The starting design was a helical minibinder of 66 residues, modelled against a bacterial dCMP deaminase.

Target sequence: MNDRALLARAVELAGRCPPSETAFSVGALVVDAAGEVLAEGWSRRRDPHDHAEESALADLGAGWRAPPATTVYSSLEPCSARASRPRSCSDLILAADVDRVVFAWREPSLFVDGEGAELLRAHGVEVVELPELAEAARAPNAHLLH

Starting binder sequence: SEEELKEVAAQLFRLFVRAAYAGEPVEEMAKKEPLSEKALKALKSFNLENPKEGYKQFMEKYGDLQ

All structures and binding effects were computed, not measured.

Binder helix 1 supplied most of the interface. Its A10, F13 and V17 lay along the target's E21–F24 loop, with F13 also reaching target L144, and R14 formed a salt bridge with target E21. Further along, R18 and Y21 met the target's C-terminal residues, and A20 and Y21 touched target P108. Target F111 was surrounded by binder F16, A20, V26 and the helix 4 residues P51, K52 and Y55. Each trial modified the best design so far, called the parent.

## Trial 1: R14K and V17N

With R14K and V17N in the binder, its predicted affinity for the target rose. Both helix 1 swaps preserved existing contacts: K14 kept the positive charge that paired with target E21, and the polar N17 lay against target F24 as valine had. Binder D64 also gained a contact with target S84. Neither swap could be credited alone, and both were carried forward.

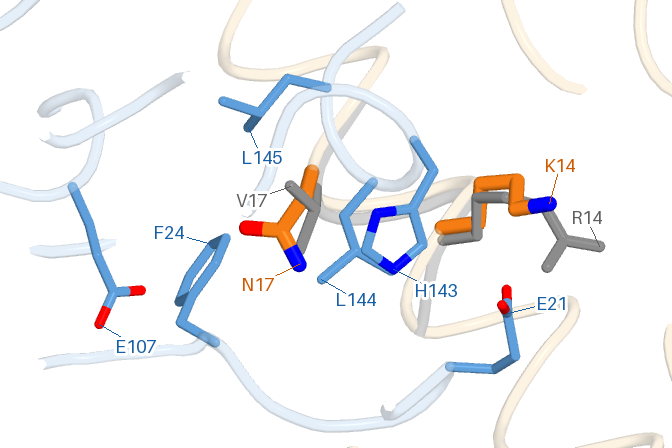
R14K and V17N near target E21, F24 and L144, with old side chains in gray, new ones in orange and target residues in blue. Each close-up shows one of several predicted models, with close polar atoms joined by dashes; the text goes by what most predictions agree on, which may be fewer bonds.

## Trial 2: R18Y and K52R

Due to R18Y and K52R, the modelled interaction was severely undermined. In the parent, R18 hydrogen-bonded to the backbone of target H143 and H146, and K52 paired with target D113. The variant could not be placed reliably. Arginine preserved the charge at position 52, so the loss of R18's flexible hydrogen-bond donor seemed the likelier cause.

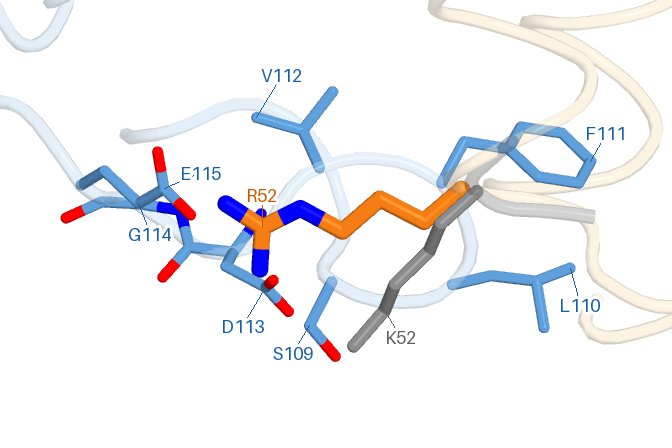
K52R near target L110, F111 and D113, with the variant laid onto the parent's pose.

## Trial 3: F13H and N17M

The binder with F13H and N17M was expected to bind far less avidly than the parent. F13 had nestled among target T22, A23, F24 and L144, with N17 also against F24. No dependable binding geometry emerged. A smaller, more polar histidine may have suited that largely nonpolar patch poorly, although methionine could have contributed.

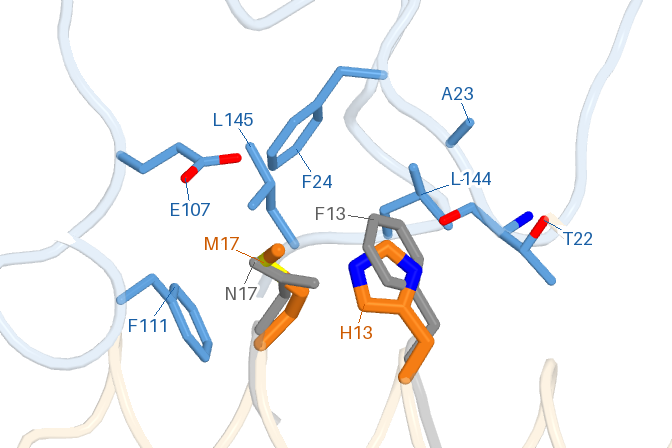
F13H and N17M beside target T22, A23, F24 and L144.

## Trial 4: Y21Q and P51S

For Y21Q and P51S, the prediction was that binding deteriorated. The Y21 ring had rested on target P108, R138, L145 and H146, and P51 on target F111. Both swaps replaced a ring with a polar side chain, plausibly removing useful packing, but the variant's placement was too uncertain to show this.

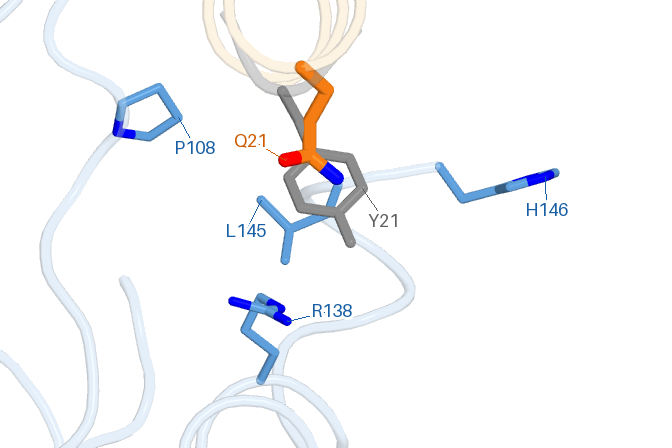
Y21Q among target P108, R138, L145 and H146.

## Trial 5: A9M

In predicted binding, the A9M variant was greatly improved. On helix 1, A9 had only grazed target T22, whereas the longer methionine settled against it. The binder also shifted: F16, A20 and V26 left target F111, while N17 gained a hydrogen bond to target S109 and A20 and Y55 came to rest on that serine. The benefit may have reflected both the added packing and the new seating. This variant became the parent.

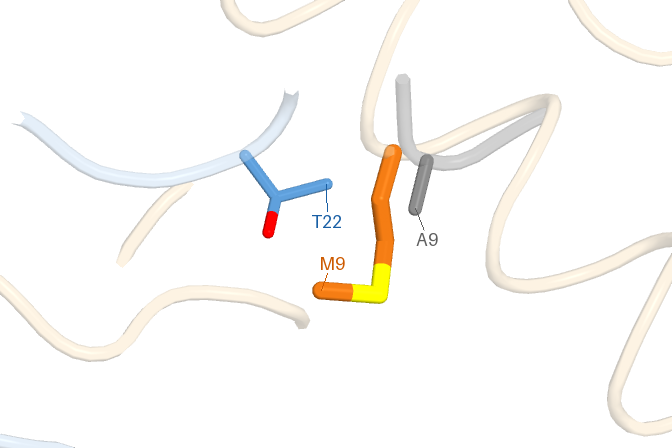
A9M beside target T22.

## Trial 6: Y21R

Next to the parent, the Y21R variant was predicted to bind far worse. Tyrosine had lain among target P108, R138, L145 and H146 and hydrogen-bonded to R138. With arginine, no convincing complex was obtained. Losing the flat ring and bringing a positive charge near target R138 were both plausible penalties.

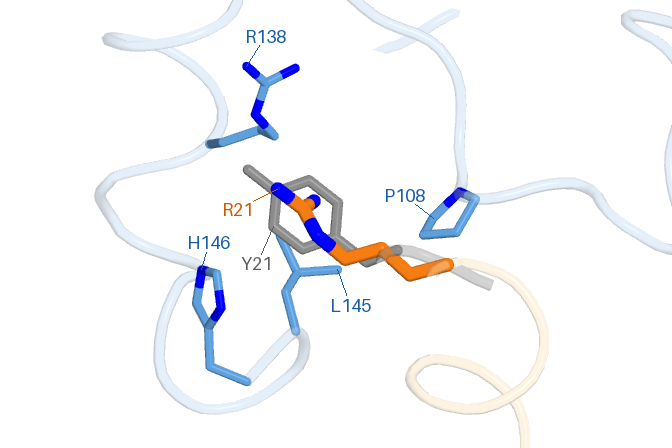
Y21R among target P108, R138, L145 and H146.

## Trial 7: Y21F and E27L

When the binder carried Y21F and E27L, its computed affinity fell. F21 retained the ring's packing but lacked the hydroxyl that had bonded to target R138. Position 27, in helix 2, made no lasting target contact before or after. The salt bridge from binder K56 to target E115 also disappeared, and the decline could not be assigned to either swap.

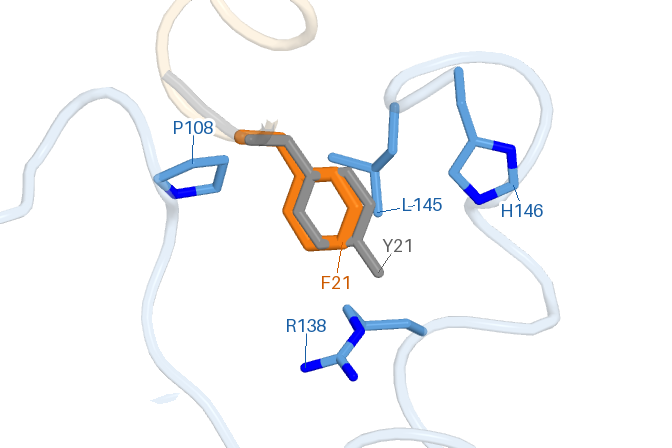
Y21F among target P108, R138, L145 and H146.

## Trial 8: N17I and A42V

With N17I and A42V, the predicted interaction was badly weakened. Isoleucine touched target F24 and L110 but could not reproduce asparagine's hydrogen bond to target S109. Binder A20 and Y55 also lost S109, and K56 lost target E115. Since position 42, in helix 3, stayed out of the interface, disruption around S109 was the more direct explanation.

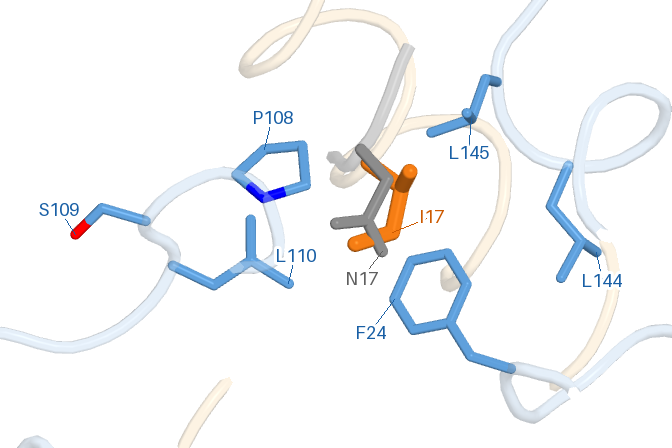
N17I near target F24, S109 and L110.

## Trial 9: F13I

The binder with F13I was predicted to bind much less avidly than the parent. No reliable arrangement replaced the one in which F13 met target T22, A23, F24 and L144. This single swap suggested that hydrophobicity was insufficient here, and that the site favored the breadth of a phenyl ring over a short, branched chain.

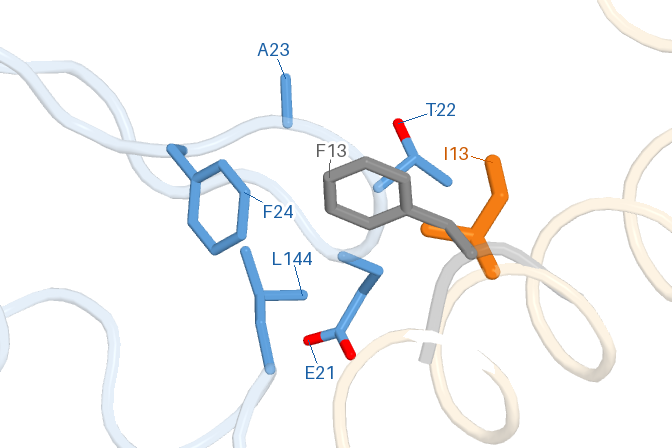
F13I beside target T22, A23, F24 and L144.

## Trial 10: E33M and P51Q

The computed result for E33M and P51Q was that binding held about steady. Neither loop position 33 nor position 51, which by then had left target F111, engaged the target consistently before or after. Binder Y55 gained a contact with target E107 without evident benefit, and the parent was retained.

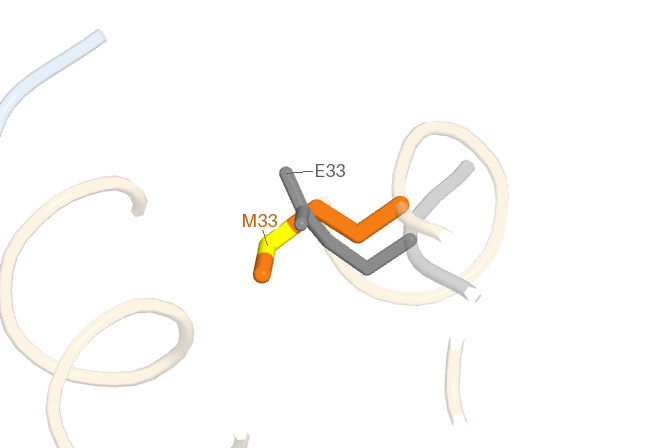
E33M, with no target residue close enough to be drawn.

## Trial 11: N17F and Q66K

In modelled binding, the variant with N17F and Q66K was severely impaired. Its position on the target was unresolved. Phenylalanine added bulk at position 17 and could not hydrogen-bond to target S109, which may have accounted for the loss. The binder's terminal Q66 had made no stable contact, although an effect of lysine there could not be excluded.

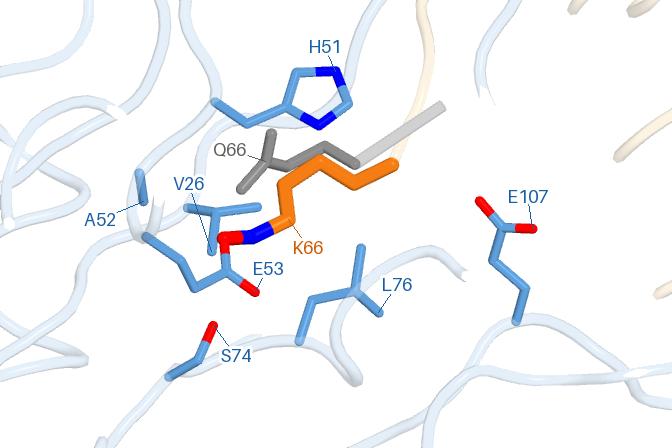
Q66K near target H51, E53 and E107.

## Trial 12: Y21F and E33M

Compared with the parent, the variant with Y21F and E33M was predicted to bind better. F21 stayed against target P108, R138, L145 and H146 without the hydrogen bond to R138, M33 remained outside the interface, and binder D64 lost target S84. These contacts did not explain the gain, and neither swap had brought one in its earlier pairing. The tyrosine hydroxyl at least appeared dispensable. Both swaps were carried forward.

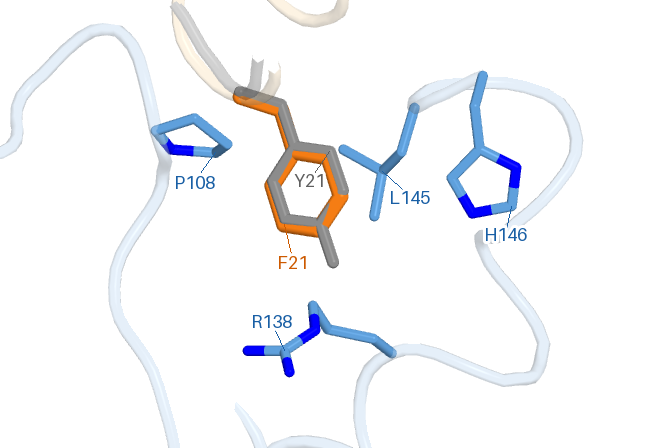
Y21F beside target P108, R138, L145 and H146.

## Trial 13: A20H

Once the binder carried A20H, its predicted affinity fell sharply. Alanine had fitted against target P108 and S109, whereas histidine touched only P108. The hydrogen bonds to target S109 from binder N17 and the F16 backbone were lost, despite new contacts elsewhere. The rigid, polar ring probably unseated helix 1 from the serine.

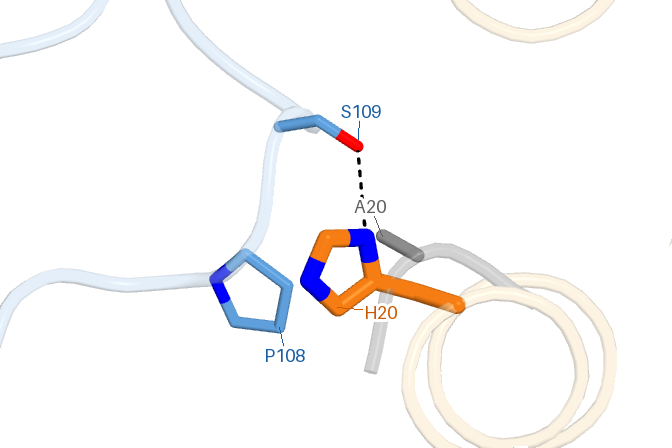
A20H beside target P108 and S109.

## Trial 14: E60S

Owing to E60S, the computed interaction was undermined. Both glutamate and serine at this helix 4 position merely brushed target A83. Binder D64 gained contacts with target H51, R82 and S84, so the contacts offered no clear reason for the decline.

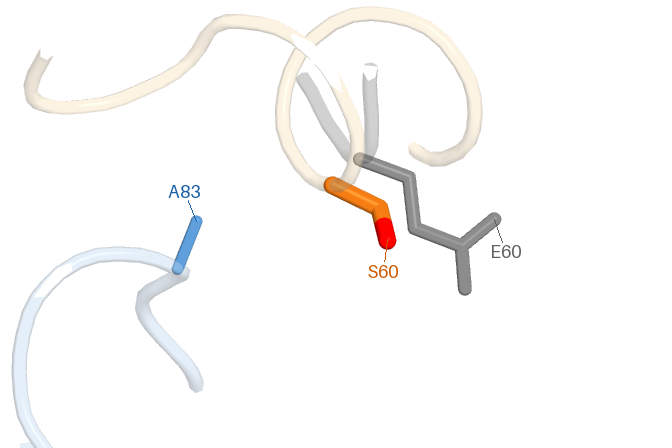
E60S near target A83.

## Trial 15: N17I and M29Q

The binder with N17I and M29Q was expected to bind far less avidly than the parent. I17 kept target F24, but neither it nor the F16 backbone bonded to target S109, and binder K52 lost target E115. Position 29, in helix 2, had no persistent target contact. Isoleucine had now fared badly with different partner swaps, strengthening the inference that the N17 amide mattered.

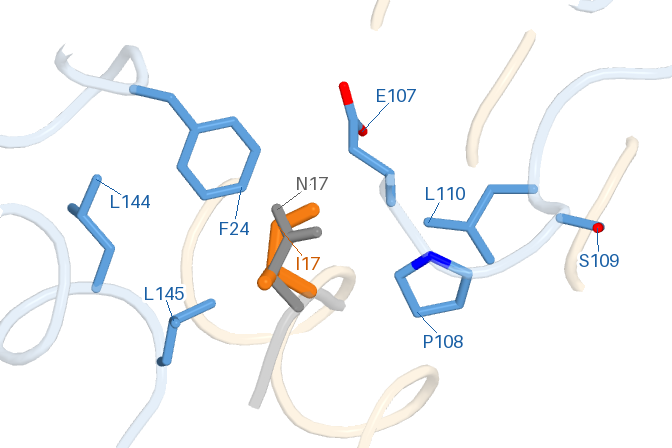
N17I near target F24, P108 and S109.

## Trial 16: L65R

For L65R, the modelled outcome was that binding deteriorated. In the binder's tail, leucine had scarcely reached target T22. Arginine formed salt bridges with target E77 and E107, leaned on L76 and made a backbone hydrogen bond with F24. However, binder F16 and N17 lost their bonds to target S109, and F21 lost target H146. The new contacts apparently did not repay that disturbance.

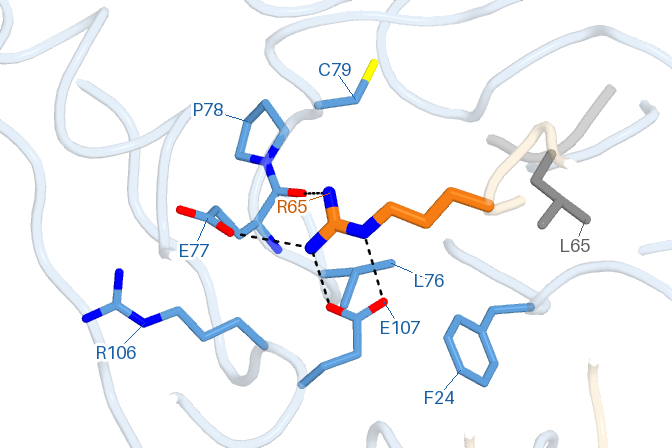
L65R near target F24, L76, E77 and E107, with the parent laid onto the new pose.

## Trial 17: K6R and A20L

In predicted binding, the variant with K6R and A20L was essentially unchanged. Position 6, in helix 1, remained at the fringe of target T22. Unlike histidine, L20 kept contact with both target P108 and S109. Binder F16 and N17 nevertheless lost their bonds to S109, and K52 its salt bridge to target D113, so leucine's packing may have compensated. The parent was retained.

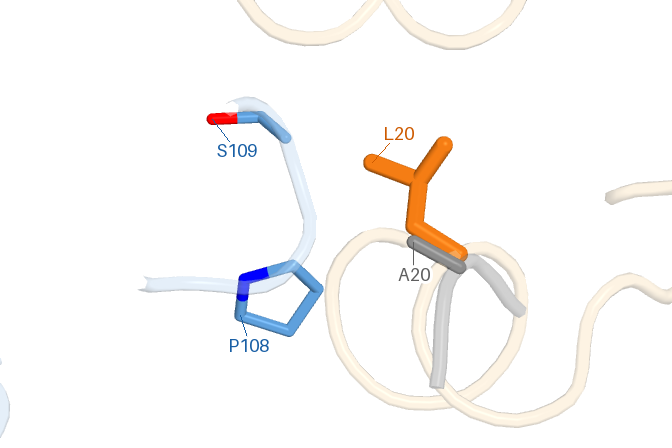
A20L beside target P108 and S109.

## Trial 18: F16L and F21L

Next to the parent, the variant with F16L and F21L was computed to bind far worse. L16 lost the backbone bond to target S109, while L21 kept target P108 and L145 but no longer reached R138 or H146. Binder K14 and N17 also gave up their bonds to target E21 and S109, respectively. One or both rings probably helped to hold helix 1 in place.

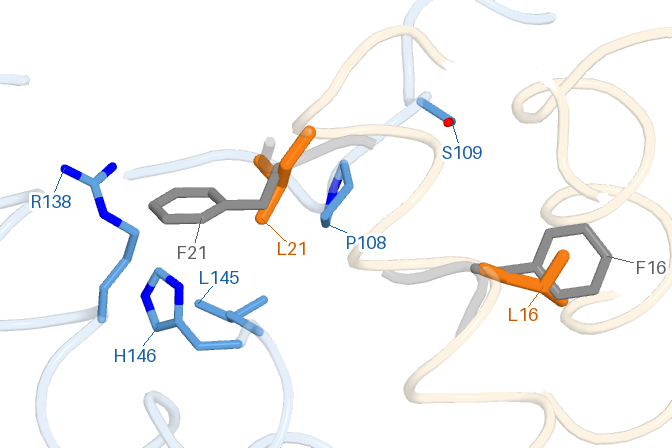
F16L and F21L near target P108, S109, R138, L145 and H146.

## Trial 19: F16R and K56R

With F16R and K56R in the binder, its predicted affinity dropped steeply. In the parent, the F16 backbone bonded to target S109, while K56 lay on target L110 and paired with E115. The variant had no trustworthy placement. Since K56R conserved charge, replacing the hydrophobic F16 with a charged residue was the more probable cause.

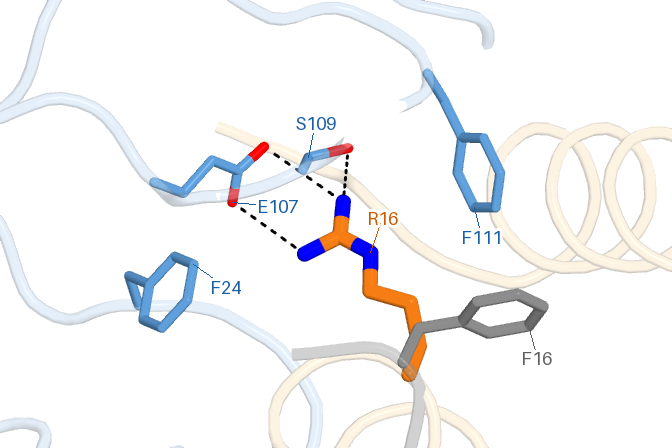
F16R near target F24, E107, S109 and F111.

## Final design and target preferences

The best design came from trial 12 and carried A9M, R14K, V17N, Y21F and E33M. It was predicted to bind far better than the starting design, with a confidently modelled interface.

Final binder sequence: SEEELKEVMAQLFKLFNRAAFAGEPVEEMAKKMPLSEKALKALKSFNLENPKEGYKQFMEKYGDLQ

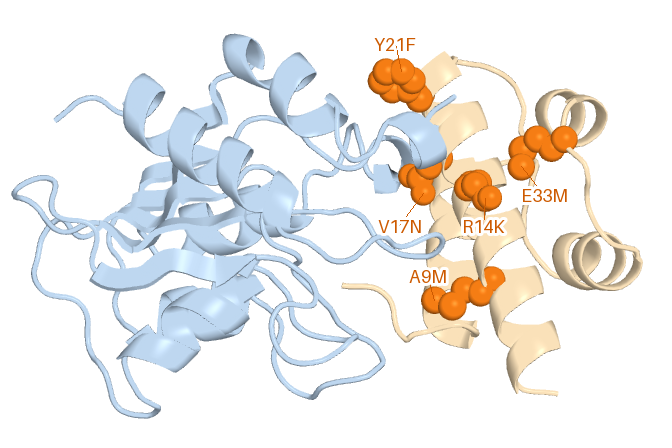
The final complex, with the target in pale blue, the binder in pale orange and side chains that differ from the start as orange spheres.

The predictions favored a binder whose first helix joined the target's E21–F24 loop, P108–S109 segment and C-terminal residues. At the loop, they favored methionine at binder position 9 and phenylalanine at 13, with a positive residue at 14 facing target E21. Around target S109, they favored phenylalanine at 16, asparagine at 17 and alanine at 20, where leucine was also tolerated. Toward the target's C terminus, they favored arginine at 18 and an aromatic ring at 21. Binder helix 4 completed the interface, with Y55 on target E107, S109 and L110, and K52 and K56 facing the acidic patch of target D113 and E115.

The clearest swaps to avoid, each tested alone, were F13I, A20H and Y21R, followed by E60S and L65R. Paired swaps also argued against replacing F16 or R18, putting a larger hydrophobic residue in place of N17, or removing the ring at 21. Contacts added elsewhere brought no predicted gain when the binder's hold on target S109 was loosened.